# Fitting a helical minibinder to a Cohnella JAMM protein

The chemical problem at this site was how to cover exposed aromatic and aliphatic side chains, spread over a helix, strands and loops, without stranding the polar groups among them. The target was a Cohnella protein annotated as proteasome lid subunit RPN8/RPN11, with a Jab1/MPN metalloenzyme (JAMM) motif, and the sequence may represent just one domain. All structures and binding effects described here were computed, not measured.

Target: MRHSPEVQMTEQLLRALIEGCREAIPLEACGVLLGASDDAVLAVHDAVFIPNAAAAPEASFAFEPSAWIAAAFAAQKSRRLVVGFFHSHPASPPLPSDRDLRGWDGFGCHLIIGFRPSEAVRAYKANDDGTWEGLRLSLL

Starting 70-residue binder: SRELRRKLRKLKKLQRMIDEFQEELDEEPPPGSFEARRDAFMKSLLERQSRETKRMIRRVKRLIREEERQ

The two are predicted to dock like this:
């Protein structure tokens, strides 16, 4: 039986996320999502931007290693949990590319923030077969 | 050089953080749970980063020793 959680976040957090991603244009922004999860709901309480260390950051992302470990460790110490990740598409819709599909190993949720033709955000999870599935994103 | 010693200090700090994080992870959450998947993901990433950081520490120490032999 498949269980696909609903992703929840405040409108204020979503706006801050979109603005942070916009500031990185033309580069992809990326980072980690902090929050809580149960079988039905994945609640996003905060987003932490991580420097994009990819070789071609206009079209791909990779977390700078020391920054992501520091962010994850700080979250652990404050009892906030990594529940997912995000990245942006500066010049394309929020749909996963072939590179996105190969690069994510399926933990938690993944938000994609796209800016063309207009701003949009989509949430995904990985299935066991390596495909990505859209998740419902609800604003609180 | 001072740059190499600064780099070594940063790498050692990162490795200490990785070690502390690994010690804090709970290894026995319910199988199939979100927590189990999160912990497995974090453990795998920390192990990979630890190997790379240790490799870099060895390389920087070697470069420092080569400078001191001048």
């Amino acid at each position: 039986m498949r269980h696909s959680p609903e992703v929840q976040m405040t409108e204020q957090l979503l706006r801050a996320l979109i603005e942070g991603c916009r500031e990185a244009i033309p580069l992809e922004a990326c980072g980690v999502l902090l929050g809580a999860s149960d079988d039905a709901v994945l609640a996003v309480h905060d987003a932490v931007f991580i420097p994009n260390a990819a070789a071609a950051p206009e079209a791909s992302f990779a977390f700078e290693p020391s920054a992501w470990i520091a962010a994850a460790f700080a979250a652990q110490k404050s009892r906030r949990l990594v529940v997912g990740f995000f990245h942006s598409h500066p010049a394309s819709p929020p749909l996963p590319s072939d590179r996105d599909l190969r690069g994510w190993d399926g933990f938690g949720c993944h938000l994609i923030i796209g800016f063309r033709p207009s701003e949009a955000v989509r949430a995904y999870k990985a299935n066991d077969d390596g495909t990505w599935e859209g998740l419902r994103l609800s604003l609180l | 050089s001072r740059e190499l010693r600064r780099k070594l200090r940063k790498l050692k700090k990162l490795q200490r953080m990785i070690d502390e994080f690994q010690e804090e992870l709970d290894e026995e959450p319910p199988p199939g749970s979100f927590e189990a998947r999160r912990d497995a993901f974090m453990k795998s990433l920390l192990e990979r980063q630890s190997r790379e950081t240790k490799r870099m520490i060895r390389r920087v120490k070697r470069l420092i020793r080569e400078e001191e032999r001048q």

The binder's first helix laid L14, M17, I18 and F21 along the target helix bearing I69 and F73. Its second helix ran from F34, R38 and F41, around target F107, through M42 and L45 at target W68, to L46 and Q49 at target I69. Each variant was made from the baseline, the best design up to that point. Mutations always refer to the binder.

## E24→I and F34→N

The E24→I, F34→N variant was predicted to bind about as tightly as the baseline. On the first helix, I24 settled against target F73, which the glutamate had only grazed. N34 gave up the ring's contacts with target S37, V83, F107 and G108 but hydrogen-bonded to the S37 backbone, perhaps an even trade. Neither mutation was kept.

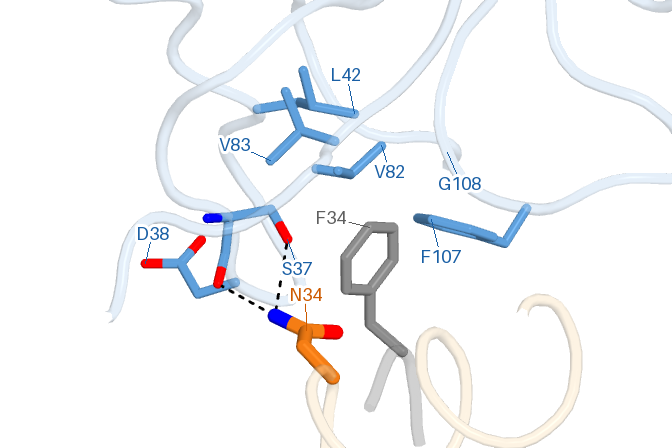
F34→N near target S37, V83 and F107, with the old side chain gray, the new one orange and target residues blue. Only one of the repeated predictions is pictured each time, with dashes for its possible hydrogen bonds; the text goes by what most predictions agree on, which may be fewer bonds.

## L25→I and F41→H

Next came L25→I with F41→H, probably indistinguishable from the baseline in modelled binding. Position 25 remained marginal, beside target Q76. H41 lost target F85 but stayed against F107 and hydrogen-bonded to D105, suggesting that a polar ring could serve here. The baseline stood.

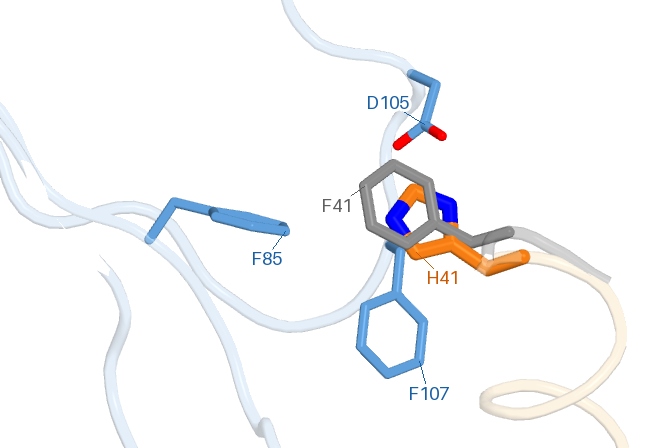
F41→H beside target F85, D105 and F107.

## I18→F, R38→K and F41→V

Against the target, the I18→F, R38→K, F41→V form performed worse than the baseline in the prediction. No reliable pose emerged. The original residues had touched target I69, L81 and the F107 region, so crowding at 18 and lost reach at 38 or 41 were all possible causes.

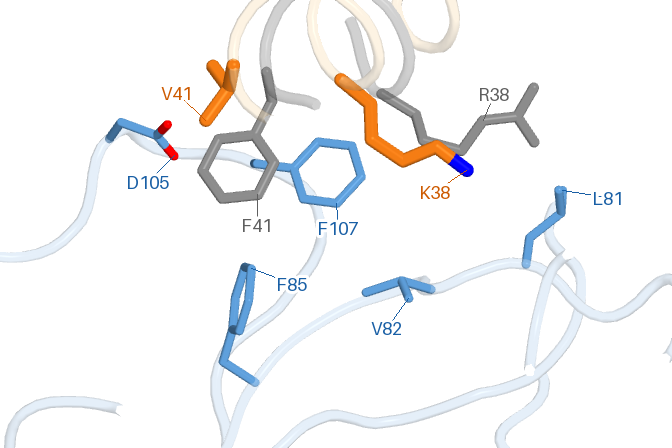
R38→K and F41→V with target L81, F85, D105 and F107.

## F21→Q and F34→L

Together, F21→Q and F34→L greatly weakened the predicted interaction, leaving its geometry uncertain. F21 had covered target A72, F73 and Q76, and F34 had lain against V83 and F107. Removing a ring from each helix may have cost too much nonpolar surface.

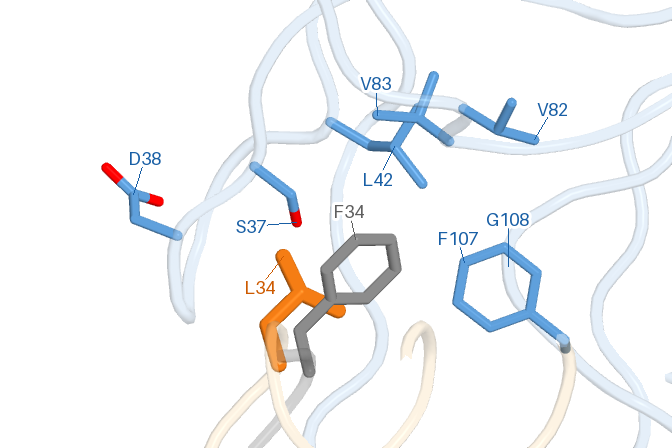
F34→L, laid onto the earlier design's pose, near target S37, V83 and F107.

## R38→A and L46→G

R38→A with L46→G impaired modelled binding. A38 still touched target L81 and F107, whereas G46 lost the leucine's contact with I69. On the other helix, binder M17 slipped off target F73. Glycine both removes a side chain and tends to destabilize helices, making it the likelier culprit.

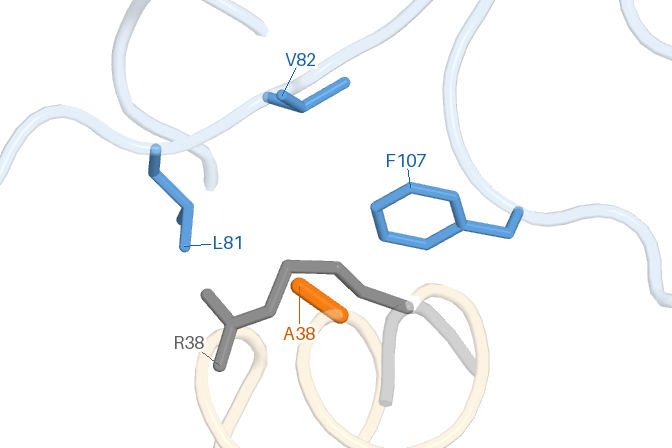
R38→A beside target L81, V82 and F107.

## F41→I and Q49→V

Compared with the baseline, F41→I and Q49→V produced looser predicted binding. I41 kept target D105 and F107 but lost F85, without the hydrogen bond histidine had offered. V49 kept target I69 but no longer reached P65. Both β-branched replacements may have been too short.

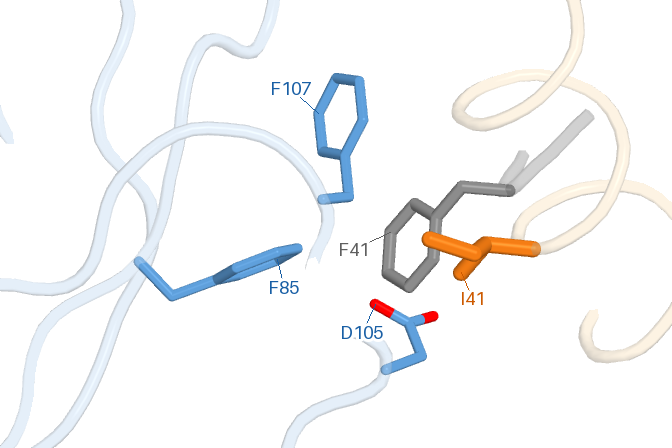
F41→I with target F85, D105 and F107.

## I18→V and F21→E

The I18→V, F21→E variant was expected to bind far less tightly than the baseline, and could not be placed with confidence. Valine shortened a side chain that had met target I69. Glutamate put a charge where a ring had covered target A72 and F73, plausibly at a steep cost in desolvation.

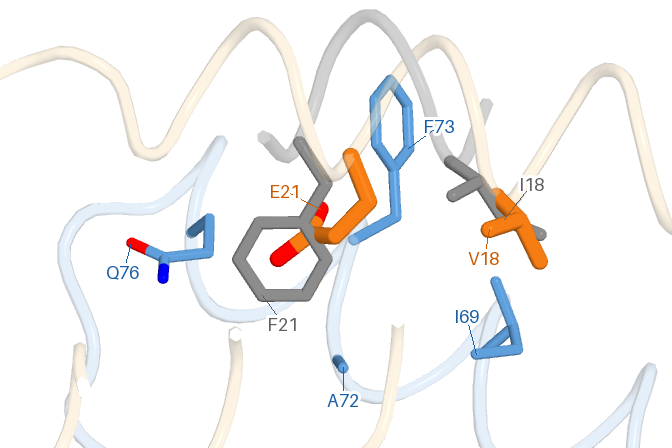
F21→E and I18→V opposite target I69, A72, F73 and Q76.

## L46→Y and Q49→L

With L46→Y and Q49→L, the prediction was much looser binding. Both original residues had met target I69, and Q49 had also reached P65. Tyrosine may have been too bulky there, but without a dependable pose this remained a guess.

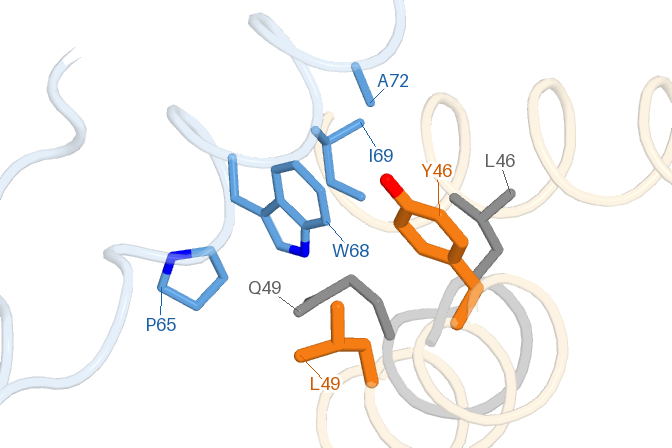
Q49→L and L46→Y near target P65, W68 and I69.

## F21→Y, E24→K and L45→M

The F21→Y, E24→K, L45→M form performed worse than the baseline in the model. Y21 retained target A72, F73 and Q76, K24 stayed peripheral, and M45 still met W68. Binder L46 lost target I69 and F34 lost G108, but the contacts at the mutated positions offered little explanation.

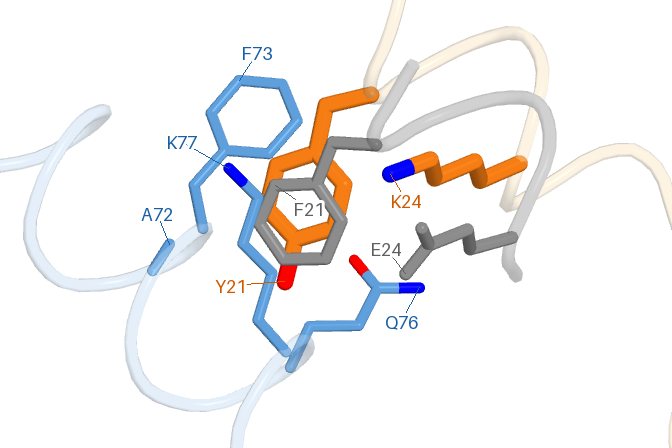
F21→Y and E24→K beside target A72, F73, Q76 and K77.

## I18→F, F34→A and R38→T

Combining I18→F, F34→A and R38→T sharply weakened the computed interaction, and no convincing pose was found. Shrinking both 34 and 38 presumably uncovered target L81, V83 and F107. A ring at 18, facing target I69, had now appeared in two weaker variants, though never alone.

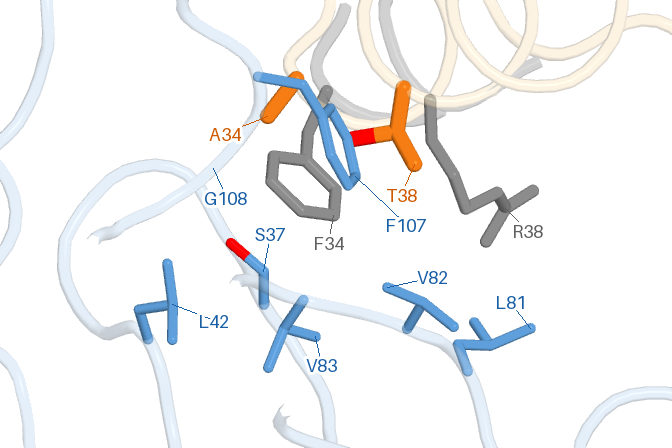
F34→A and R38→T, laid onto the earlier design's pose, near target L81, V83 and F107.

## M17→I and F21→I

M17→I with F21→I severely impaired predicted binding and left the pose unresolved. The original pair had spanned target I69, A70, A72, F73 and Q76. Isoleucine is also hydrophobic, so the result suggested that reach and shape mattered along this helix.

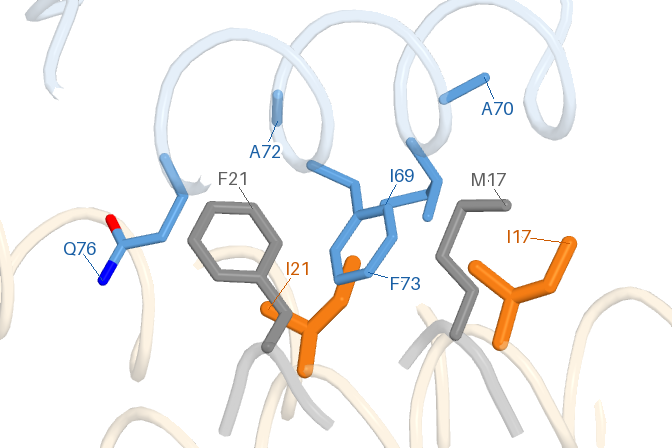
F21→I and M17→I facing target I69, A70, A72 and F73.

## R38→Q and M42→F

Relative to the baseline, R38→Q and M42→F produced much tighter predicted binding. Q38 let go of target L81, stayed against F107 and hydrogen-bonded to the V82 backbone. Where methionine had touched only target W68, F42 also reached A72 and V82. Satisfying a strand's backbone and filling the adjacent nonpolar space could both have helped. This variant became the baseline.

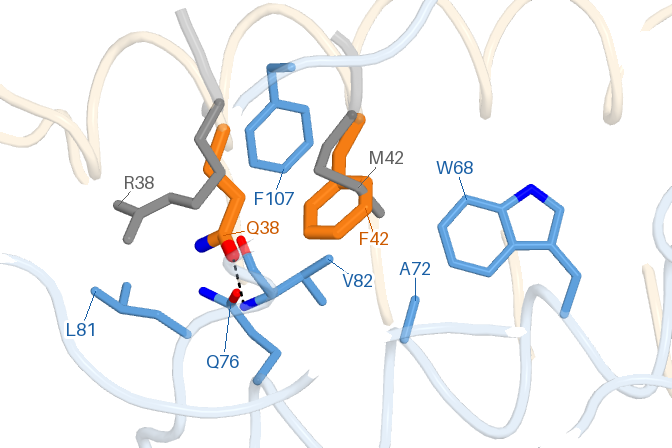
R38→Q and M42→F with target W68, A72, V82 and F107.

## L14→Y and Q38→M

The L14→Y, Q38→M variant was predicted to bind far less tightly than this new baseline. Y14 met target S66 and I69, as leucine had. M38 lay against target L81 and F107, but lacking an amide it lost the V82 hydrogen bond, a plausible source of the drop.

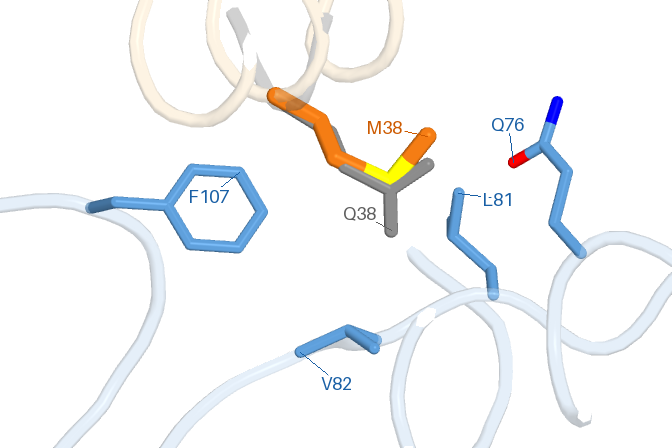
Q38→M beside target L81, V82 and F107.

## L14→F, L25→Q and Q38→M

Then came L14→F, L25→Q and Q38→M, probably far looser than the baseline by computation. Positions 14 and 25 kept their target neighbors. M38 touched target L81, V82 and F107, so nonpolar contact apparently could not replace the hydrogen bond. However, both methionine variants also carried a ring at 14, which may have shared the blame.

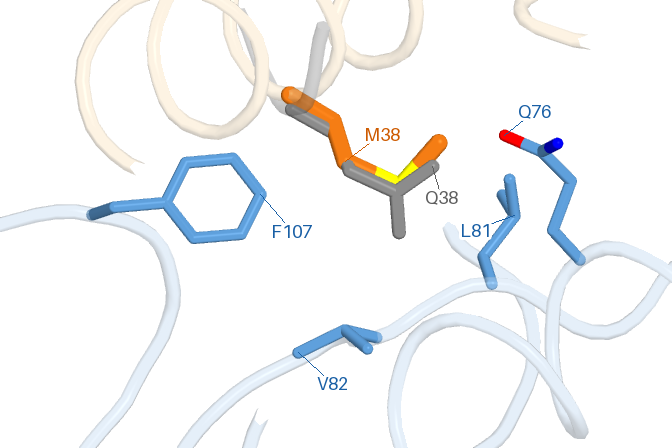
Q38→M among target Q76, L81, V82 and F107.

## L14→I and F42→N

The L14→I, F42→N form fared far worse than the baseline in predicted binding. I14 kept target S66 but lost I69. N42 left target W68 and V82 and only brushed A72; a small polar amide was probably a poor match for that nonpolar patch.

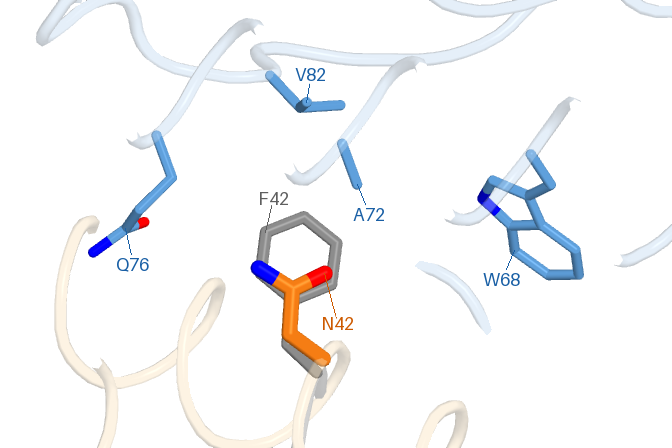
F42→N near target W68, A72 and V82.

## E28→D and L45→A

Together, E28→D and L45→A strengthened the predicted interaction. Loop position 28 had no persistent target contact before or after. A45 kept target W68 but lost I69, as did binder L14. The contacts did not explain the gain, although alanine may have eased crowding near W68. Both mutations were carried forward.

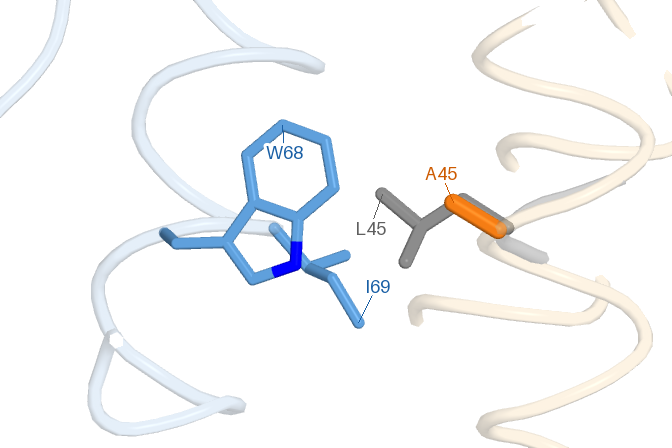
L45→A beside target W68 and I69.

## L14→I and E24→S

L14→I with E24→S reduced modelled affinity. I14 kept target S66 but lost P65, and S24 only skimmed F73, against which glutamate had rested in this baseline. Isoleucine at 14 had again covered less than leucine, though either mutation could have been responsible.

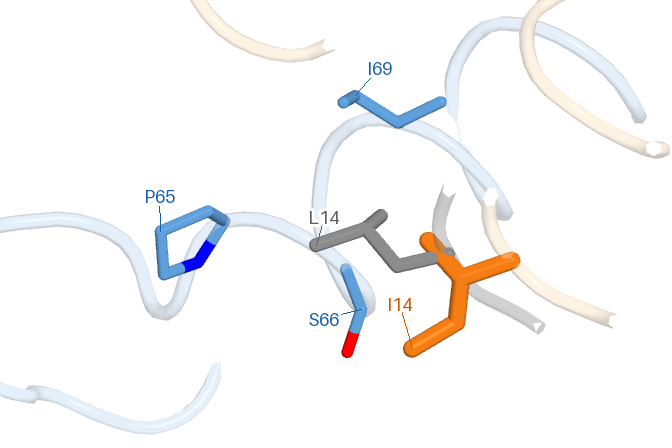
L14→I with target P65, S66 and I69.

## E24→K and E35→R

Compared with the baseline, E24→K and E35→R produced equivalent predicted binding. K24 still lay against target F73, and R35 against L81. Since both charges were reversed, these contacts probably relied on the side chains' aliphatic stems. Neither mutation was retained.

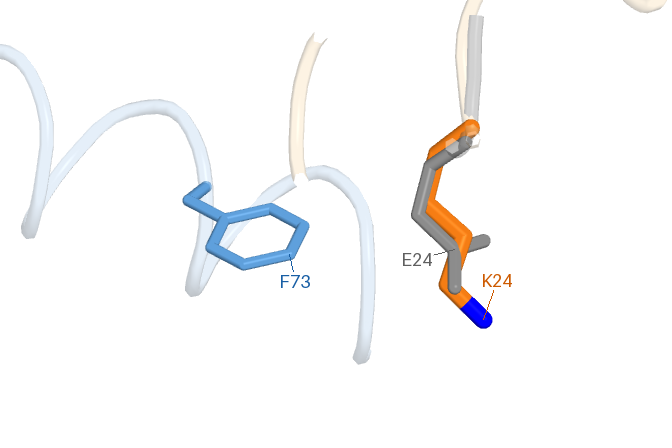
E24→K next to target F73.

## E20→D, D39→K and F42→L

The E20→D, D39→K, F42→L variant was predicted to bind more tightly than the baseline. D20 kept target F73, while K39 lost a faint contact with Q76. L42 only grazed target W68, A72, Q76 and V82, but binder L14 regained target I69, and L25 and Q38 settled against target Q76 and V82, respectively. The smaller side chain may have let the helices reseat, though no mutation could be credited individually. All three were kept.

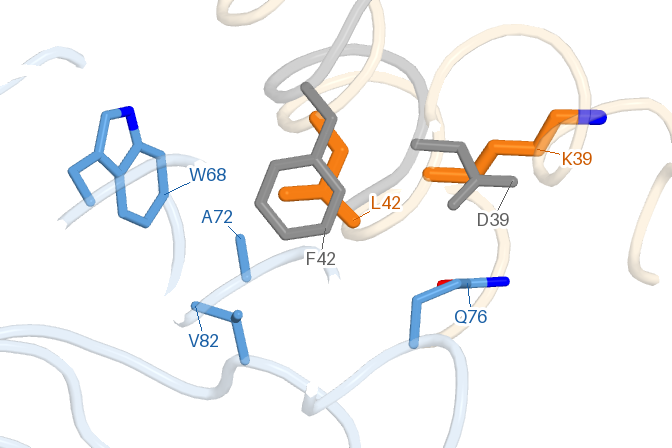
F42→L and D39→K near target W68, A72, Q76 and V82.

## The final design

That variant was the best overall, with a confidently modelled interface and predicted binding far better than the start's. It carried E20→D, E28→D, R38→Q, D39→K, M42→L and L45→A.

Final binder: SRELRRKLRKLKKLQRMIDDFQEELDEDPPPGSFEARQKAFLKSALERQSRETKRMIRRVKRLIREEERQ

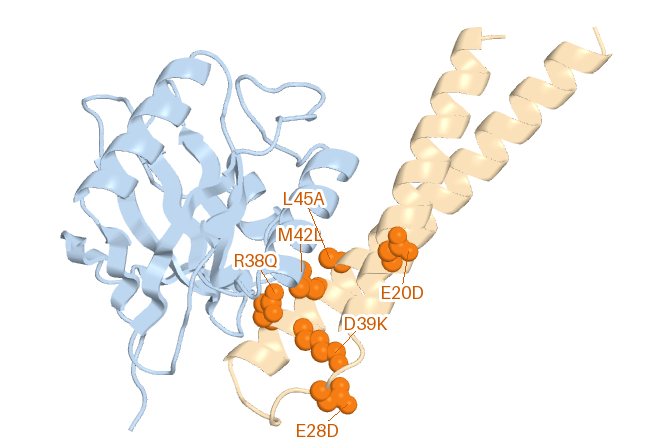
The whole final complex, with the target pale blue, the binder pale orange and side chains that differ from the start as orange spheres.

## What this target wants

Mutations always came in groups, so each preference is an inference. Along the target helix from P65 to Q76, the predictions favored binder L14, M17, I18 and F21, with L46 and Q49 flanking target I69. Every variant replacing one of these scored as a weaker binder in the models, particularly when F21 lost its ring.

Around the target's strands and F107, the predictions favored glutamine at binder 38, hydrogen-bonded to the V82 backbone, and phenylalanine at 34 and 41. Asparagine at 34 and histidine at 41 appeared tolerable, each supplying a hydrogen bond. Near target W68, they favored leucine or phenylalanine at 42 and alanine at 45, while 24 and 35 accepted either charge.

The predictions argued against rings at binder 14, 18 and 46, β-branched replacements at 14, 17, 41 and 49, methionine in place of Q38, asparagine at 42 and glycine at 46.